The target is large ribosomal subunit protein uL10 from Verrucomicrobiota.

Target sequence: MRPEKKYLVNEAKDYLSRSDYFFLTDYKGINSEETSNLRKSLAEKGAEFHVVKNSSLSLVAKEKKLEDLNEHLVGHTAVVIGGEDPSGVAKALKDYNKQTDKVIVKAGALGDKVLSADEVKQLSSLPNIETLKAQLLSLFSTPSTQMVSVLSAPSRSMVTLLKAKANKN

Starting minibinder sequence: SRERSRRRRRELEEMLELIIISLKELEKIFKRLRRAAKRNRGNRRKIREIKAAYNYYYKGYKKLKIYKRIIRRLL

Here is the predicted structure of the unmutated complex.
């Protein structure tokens, strides 16, 4: 293997070893200002955006037993790595795509499992603890008055529990 | 850092606990709704209300099942 190719493969290996998850994106059409804005948004989550050759990624994916990624290693590929919160990083990518119509998540990996684009979208939907508590309060507090007569006891018990946990936090 | 990782893990564990408790409560609500439907067979207005309540809670149930799966992958 030529020294330049070996260096690129080792660089890709290092990126994909730094965290226990990563996302693959199609960055076609992004300009330098847009890339800088994306990197800033990702840096707020502790994440990095790296353009990597598909051939280098394919070799590293094989070593990590993630060959199901190979169908996504076409065209303009960049990896997103780092951050302690995979769902927060996935949300940052989703929000960037919603705003700009650029940078499409194609796949990802979480541990030794390959994630589809739809699975990464689901990951982006995970709320933080405070948002979850608010969603649960809304769920159990919001039947219409016409529905309350059949449900009154269990729904009120759950609301009381959720309010107690929110006050402790 | 190691401290931020510990805080994130504790947060995920707390979220999982809340989700499991909430799923159990929703299962109790579904049971009550099914019983109410049997008691009100033939009452079109009441059956419509029970179906609306079921659909409302079922949307929340599906979302929480997805969160549970996600959190278990993260832990």
């Amino acid at each position: 293997m030529r020294p330049e190719k070996k260096y690129l493969v080792n660089e890709a290996k290092d990126y994909l070893s730094r965290s226990d998850y990563f996302f693959l994106t199609d960055y076609k059409g992004i300009n330098s200002e847009e890339t800088s804005n994306l990197r800033k948004s990702l840096a707020e989550k502790g994440a990095e955006f790296h353009v990597v050759k598909n051939s280098s990624l394919s070799l590293v994916a094989k070593e990590k037993k993630l060959e199901d990624l190979n169908e996504h290693l076409v065209g303009h590929t960049a990896v997103v790595i780092g951050g302690e919160d995979p769902s927060g990083v996935a949300k940052a990518l989703k929000d960037y795509n919603k705003q700009t119509d650029k940078v499409i998540v194609k796949a990802g990996a979480l541990g030794d499992k390959v994630l589809s684009a739809d699975e990464v979208k689901q990951l982006s939907s995970l709320p933080n603890i405070e948002t979850l508590k608010a969603q649960l309060l809304s769920l159990f507090s919001t039947p219409s008055t016409q529905m309350v007569s059949v449900l009154s006891a269990p729904s009120r018990s759950m609301v009381t529990l959720l309010k107690a946990k929110a006050n402790k936090n | 850092s190691r401290e931020r990782s510990r805080r994130r893990r504790r947060e995920l564990e707390e979220m999982l606990e809340l989700i499991i408790i909430s799923l159990k409560e929703l299962e109790k609500i579904f049971k009550r709704l099914r019983r109410a439907a049997k008691r009100n067979r033939g009452n079109r207005r009441k059956i419509r209300e029970i179906k609306a309540a079921y659909n409302y809670y079922y949307k929340g149930y599906k979302k929480l099942k997805i969160y549970k799966r996600i959190i278990r992958r993260l832990l």

All structures and binding outcomes here are computed predictions, not laboratory measurements.

## Mutant 1

K24R + Y57F + Y67E is predicted to be harmless, and the starting design remains the incumbent. In the binder's second helix, Glu67 still lies against target Leu126 and Pro127 but lacks the tyrosine's contact with Leu132 and hydrogen bond to Gln135. Phe57 keeps target Leu139 while losing Leu151, and position 24 makes no lasting contact. Tyr67's hydrogen bond therefore seems dispensable here.

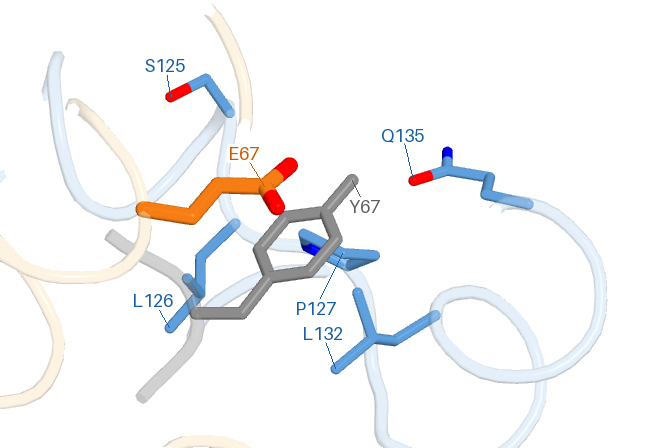
Y67E beside target Leu126, Pro127, Leu132 and Gln135, with the old side chain gray, the new one orange and target residues blue. These views use one predicted model apiece and draw its polar contacts as dashes; a bond that most other predictions lack is treated as absent in the text.

## Mutant 2

I19V + A52V + L64I leaves predicted affinity about level, so the incumbent stays. Binder Val19 and Ile64 meet the same target leucines as their predecessors, Leu132 and Leu136 respectively, while position 52 stays off the interface. This greasy patch apparently tolerates small changes in aliphatic shape.

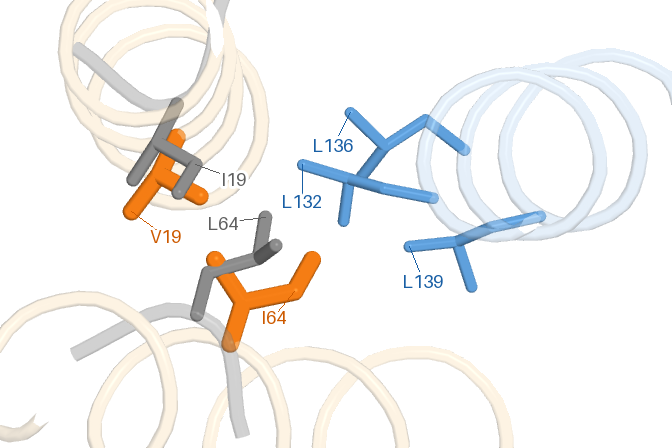
L64I and I19V with target Leu132, Leu136 and Leu139.

## Mutant 3

E14I + L33Y + K63Q ranks alongside the incumbent and is set aside. In the first helix, Ile14 keeps the contact with target Ile129 but cannot form glutamate's salt bridge to Lys133. Tyr33 takes over the packing against target Leu151, and position 63 remains peripheral. A new salt bridge from binder Glu17 to target Lys165 may offset the lost one.

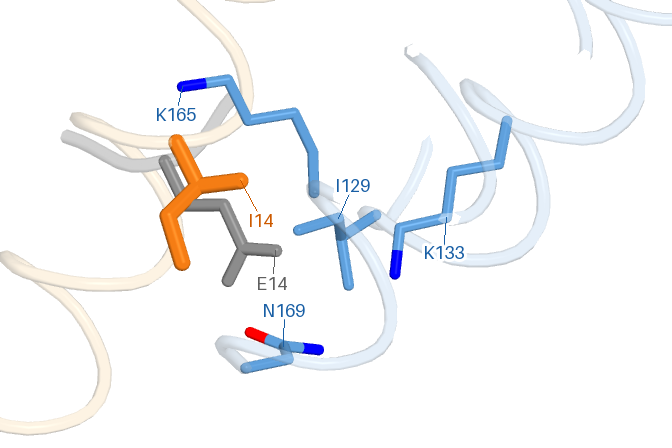
E14I near target Ile129, Lys133 and Lys165.

## Mutant 4

R4P + Y56H + I70M is predicted to boost binding and becomes the incumbent. Pro4 gives up a salt bridge to target Glu84 but still touches it; proline often suits the start of a helix. His56 keeps the tyrosine's hydrogen bond to the target's Leu139 backbone, drops the one to Ser138 and adds contact with Pro143. Met70 retains target Gln122 and Leu123 but leaves Leu126. The contacts do not reveal which substitution helps.

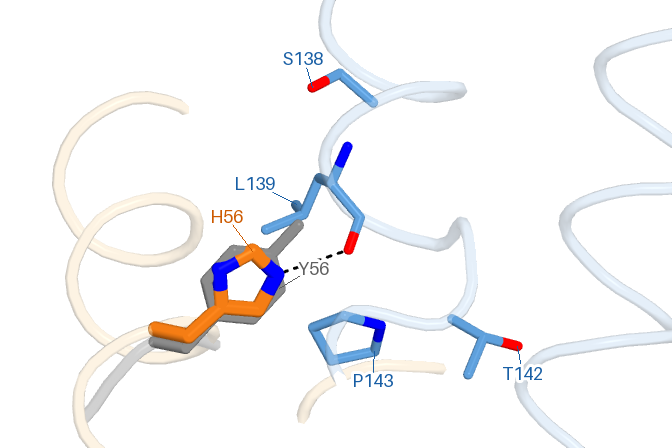
Y56H among target Ser138, Leu139, Thr142 and Pro143.

## Mutant 5

With S1A + Y57Q + L74Y, predicted affinity decreases, and mutant 4 stands. Tyr74 hydrogen-bonds to target Glu84 and Asp85 but abandons Leu110 and Leu123, which the leucine covered. Gln57 likewise gains hydrogen bonds while losing target Pro143 and Leu151. Position 1 hardly touches the target either way. The new polar bonds probably fail to repay the lost hydrophobic packing.

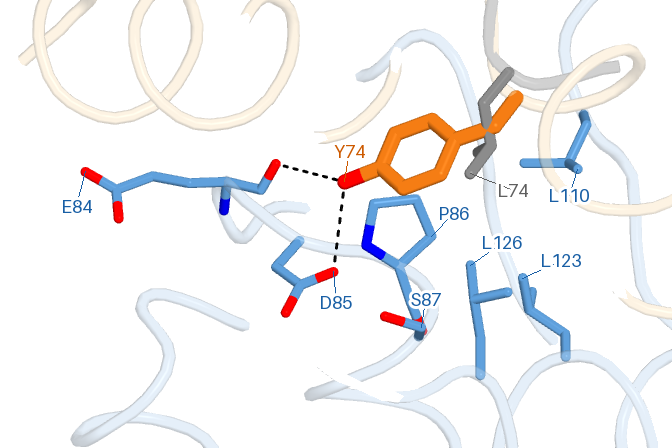
L74Y with target Glu84, Asp85, Pro86, Leu110 and Leu123.

## Mutant 6

M15Y + Y57V + R73E is expected to reduce affinity and is not kept. Tyr15 preserves most of methionine's contacts and hydrogen-bonds to the target's Pro127 backbone. Glu73 switches salt-bridge partners, from target Glu119 to Lys113. Val57 only grazes target Leu139 and misses Pro143 and Leu151. Since phenylalanine was tolerated at 57, losing the aromatic ring is a plausible cause.

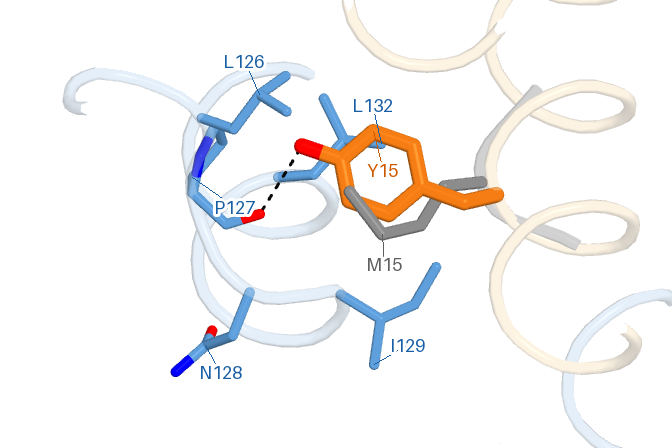
M15Y against target Pro127, Asn128, Ile129 and Leu132.

## Mutant 7

L26Y + I71M + R73K ranks far lower than the incumbent, which remains in place. Tyr26 still contacts target Leu139 and Phe140, Met71 still meets Leu126, and Lys73 preserves the salt bridge to Glu119. Binder His56, however, loses its hold on target Leu139. Bulkier tyrosine may disturb the fit nearby, but these contacts explain little of so large a drop.

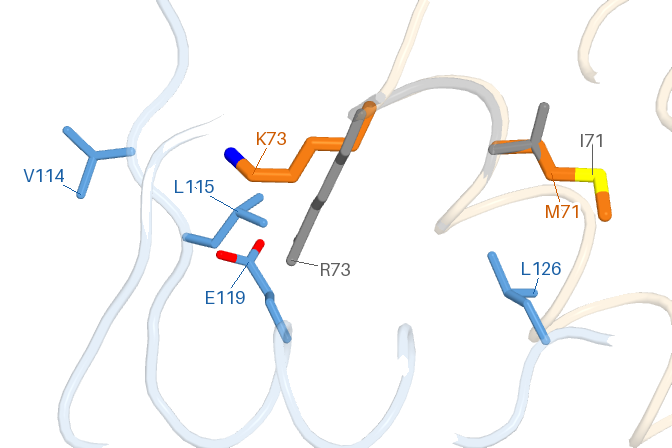
R73K and I71M near target Leu115, Glu119 and Leu126, with the old binder overlaid on the new pose.

## Mutant 8

R8I + E11H + I71H is predicted to diminish binding sharply and is discarded. Ile8 trades arginine's salt bridge to target Asp85 and hydrogen bond to Ser87 for packing on Tyr21, Glu84 and Pro86. His11 loses glutamate's hydrogen bond to the target's Ile129 backbone and finds no stable partner. His71 puts a polar ring against target Leu126, plausibly a poorer match than isoleucine. Any of these could contribute.

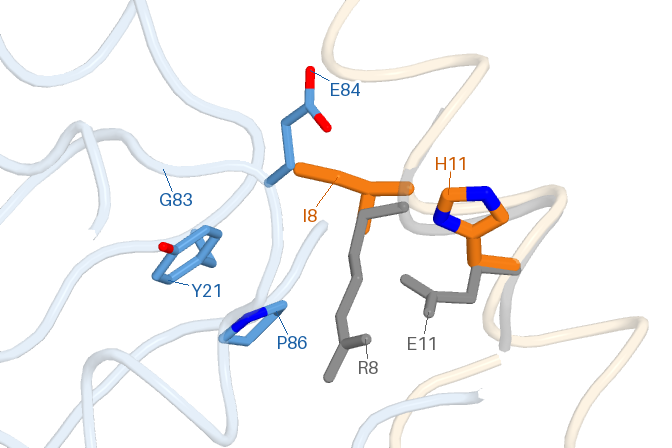
R8I and E11H with target Tyr21, Glu84 and Pro86, the old binder superposed on the new pose.

## Mutant 9

Predicted affinity decreases steeply for I21V + E49P + L74K, so the incumbent holds. Lys74 forms a salt bridge with target Asp85 and touches Leu126, but vacates the hydrophobic site made by Pro86, Leu110 and Leu123. Pro49 contacts target Gln146, yet a proline within the second helix may distort it. Val21 keeps target Met158. As in mutant 5, replacing Leu74 accompanies a decline.

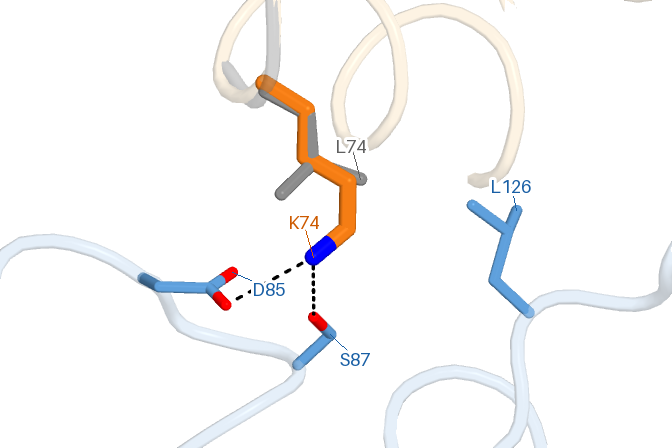
L74K with target Asp85, Ser87 and Leu126, the old binder overlaid on the new pose.

## Mutant 10

R2Y + S22L + R69L is predicted to be roughly neutral and is not adopted. Tyr2 newly contacts target Asp20, Tyr21, Pro86 and Leu110, and Leu22 extends serine's reach from Phe140 to Leu136 and Met158. Meanwhile, Leu69 forfeits a hydrogen bond to target Gln122, and binder Ile21 and Glu25 lose Met158 and Phe140 respectively. Gains and losses may cancel.

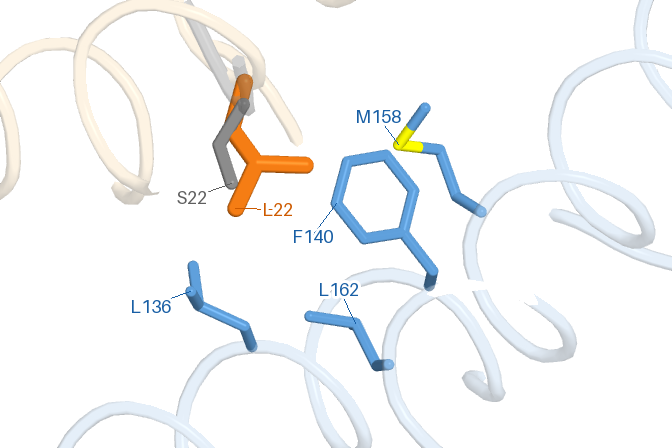
S22L among target Leu136, Phe140 and Met158.

## Mutant 11

S5A + K24R + E25V is expected to enhance affinity and becomes the incumbent. Val25 replaces a charge beside target Phe140 and Met158 with a better-matched nonpolar group, and adds contact with Pro154. Ala5, unlike the serine, settles against target Asp20 and Leu110, with a backbone hydrogen bond to Asp20. Arg24 stays off the interface and was part of a neutral mutant earlier, so the gain probably comes from position 5, 25 or both.

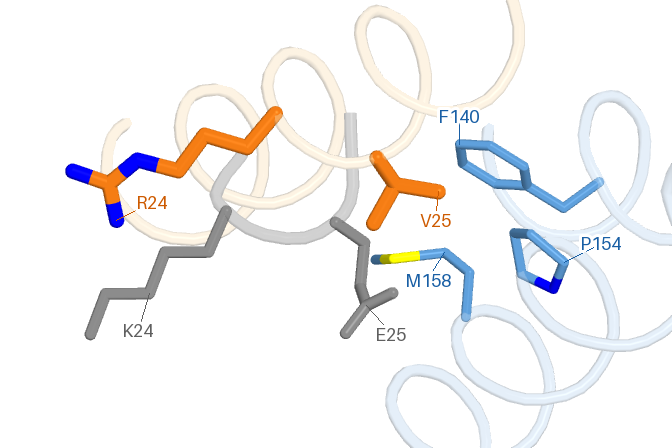
E25V and K24R, with target Phe140, Pro154 and Met158.

## Mutant 12

A5L + E11P + L18F is predicted to be harmful, leaving mutant 11 in place. Leu5 loses alanine's contacts with target Asp20 and Leu110, perhaps for lack of room. Pro11 touches target Pro86 instead of Asn128 and Ile129, loses the hydrogen bond to Ile129 and may bend the first helix. Phe18 keeps target Ile129 and Lys133 while exchanging Lys165 for Leu136.

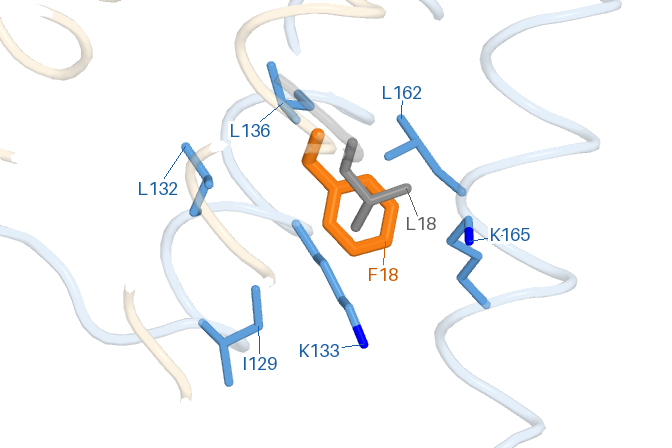
L18F near target Ile129, Lys133, Leu136 and Lys165.

## Mutant 13

R8L + E49N + R73E ranks about even with the incumbent, which is retained. Leu8 replaces arginine's hydrogen bonds with packing on target Leu110 and Leu123, keeping Pro86. Glu73 loses the salt bridges to target Asp118 and Glu119 but still hydrogen-bonds to Gln122, and Asn49 only brushes Met147. Neither arginine appears essential, although the new packing could mask a cost.

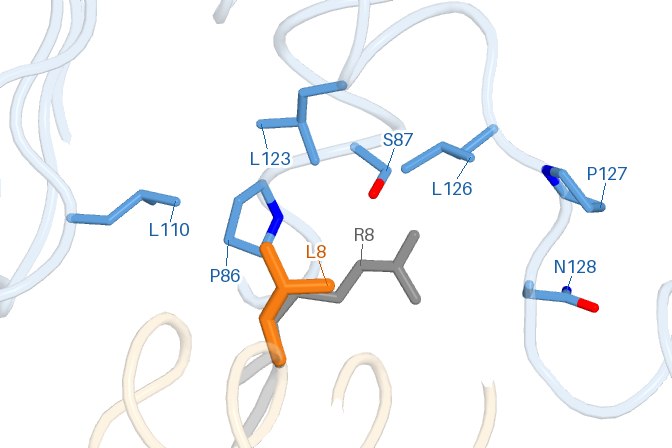
R8L with target Pro86, Ser87, Leu110 and Leu123.

## Mutant 14

A5R + H56F + M70I is expected to reduce affinity greatly and is dropped. Arg5 scarcely reaches the target, losing alanine's fit against Asp20 and Leu110. Phe56 keeps target Leu139 and Thr142 but cannot make histidine's hydrogen bond to the Leu139 backbone. Ile70, the starting residue, adds target Leu123 to Gln122 and Leu126. Crowding at position 5 and the missing hydrogen bond are both plausible causes.

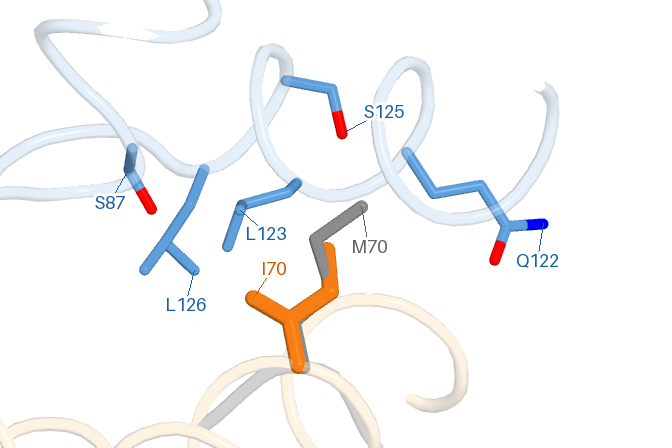
M70I near target Gln122, Leu123 and Leu126, with the old binder superposed on the new pose.

## Mutant 15

R7I + V25I + I71V ranks much lower and is not carried forward. Ile7 touches target Pro86 but loses arginine's salt bridge and hydrogen bond to Glu84, and binder Pro4 slips off target Tyr21 and Glu84. Ile25 and Val71 keep their predecessors' partners. The binder's N-terminal end may be dislodged, though every replacement of Ile71 has also accompanied a large decline.

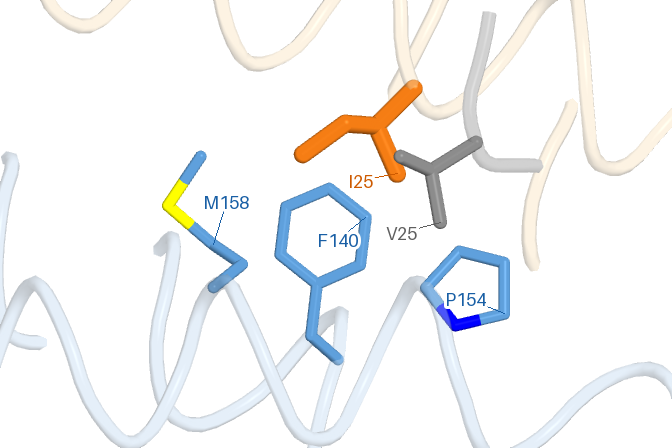
V25I against target Phe140, Pro154 and Met158.

## What the predictions favor

The best design is mutant 11, which carries R4P + S5A + K24R + E25V + Y56H + I70M. It ranks far higher than the start and has a confidently predicted interface.

Final sequence: SREPARRRRRELEEMLELIIISLRVLEKIFKRLRRAAKRNRGNRRKIREIKAAYNHYYKGYKKLKIYKRMIRRLL

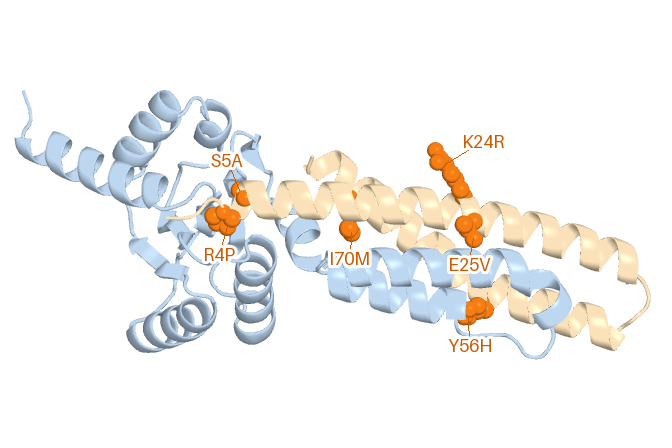
The final complex, with the target pale blue, the binder pale orange and side chains that differ from the start as orange spheres.

Substitutions came in groups, so preferences at single positions are inferences. The predictions favor a largely hydrophobic face: binder Met15, Leu18, Ile19 and Leu64 along target Ile129, Leu132 and Leu136, and Val25, Leu26 and Ile29 around target Phe140. They also favor an aromatic residue at 57 beside target Leu139, Ile71 on target Leu126 and Leu74 against target Leu123.

At the binder's N-terminal end, the favored arrangement is Pro4, a small Ala5 against target Asp20 and Leu110, and Arg7 paired with target Glu84. Binder Glu11 and His56 supply hydrogen bonds to the target backbone at Ile129 and Leu139, while the charges at binder positions 8, 14 and 73 appear negotiable.

The predictions argue against bulky side chains at 5, prolines inside the helices, replacing Ile71, and trading hydrophobic packing at 57 or 74 for polar contacts.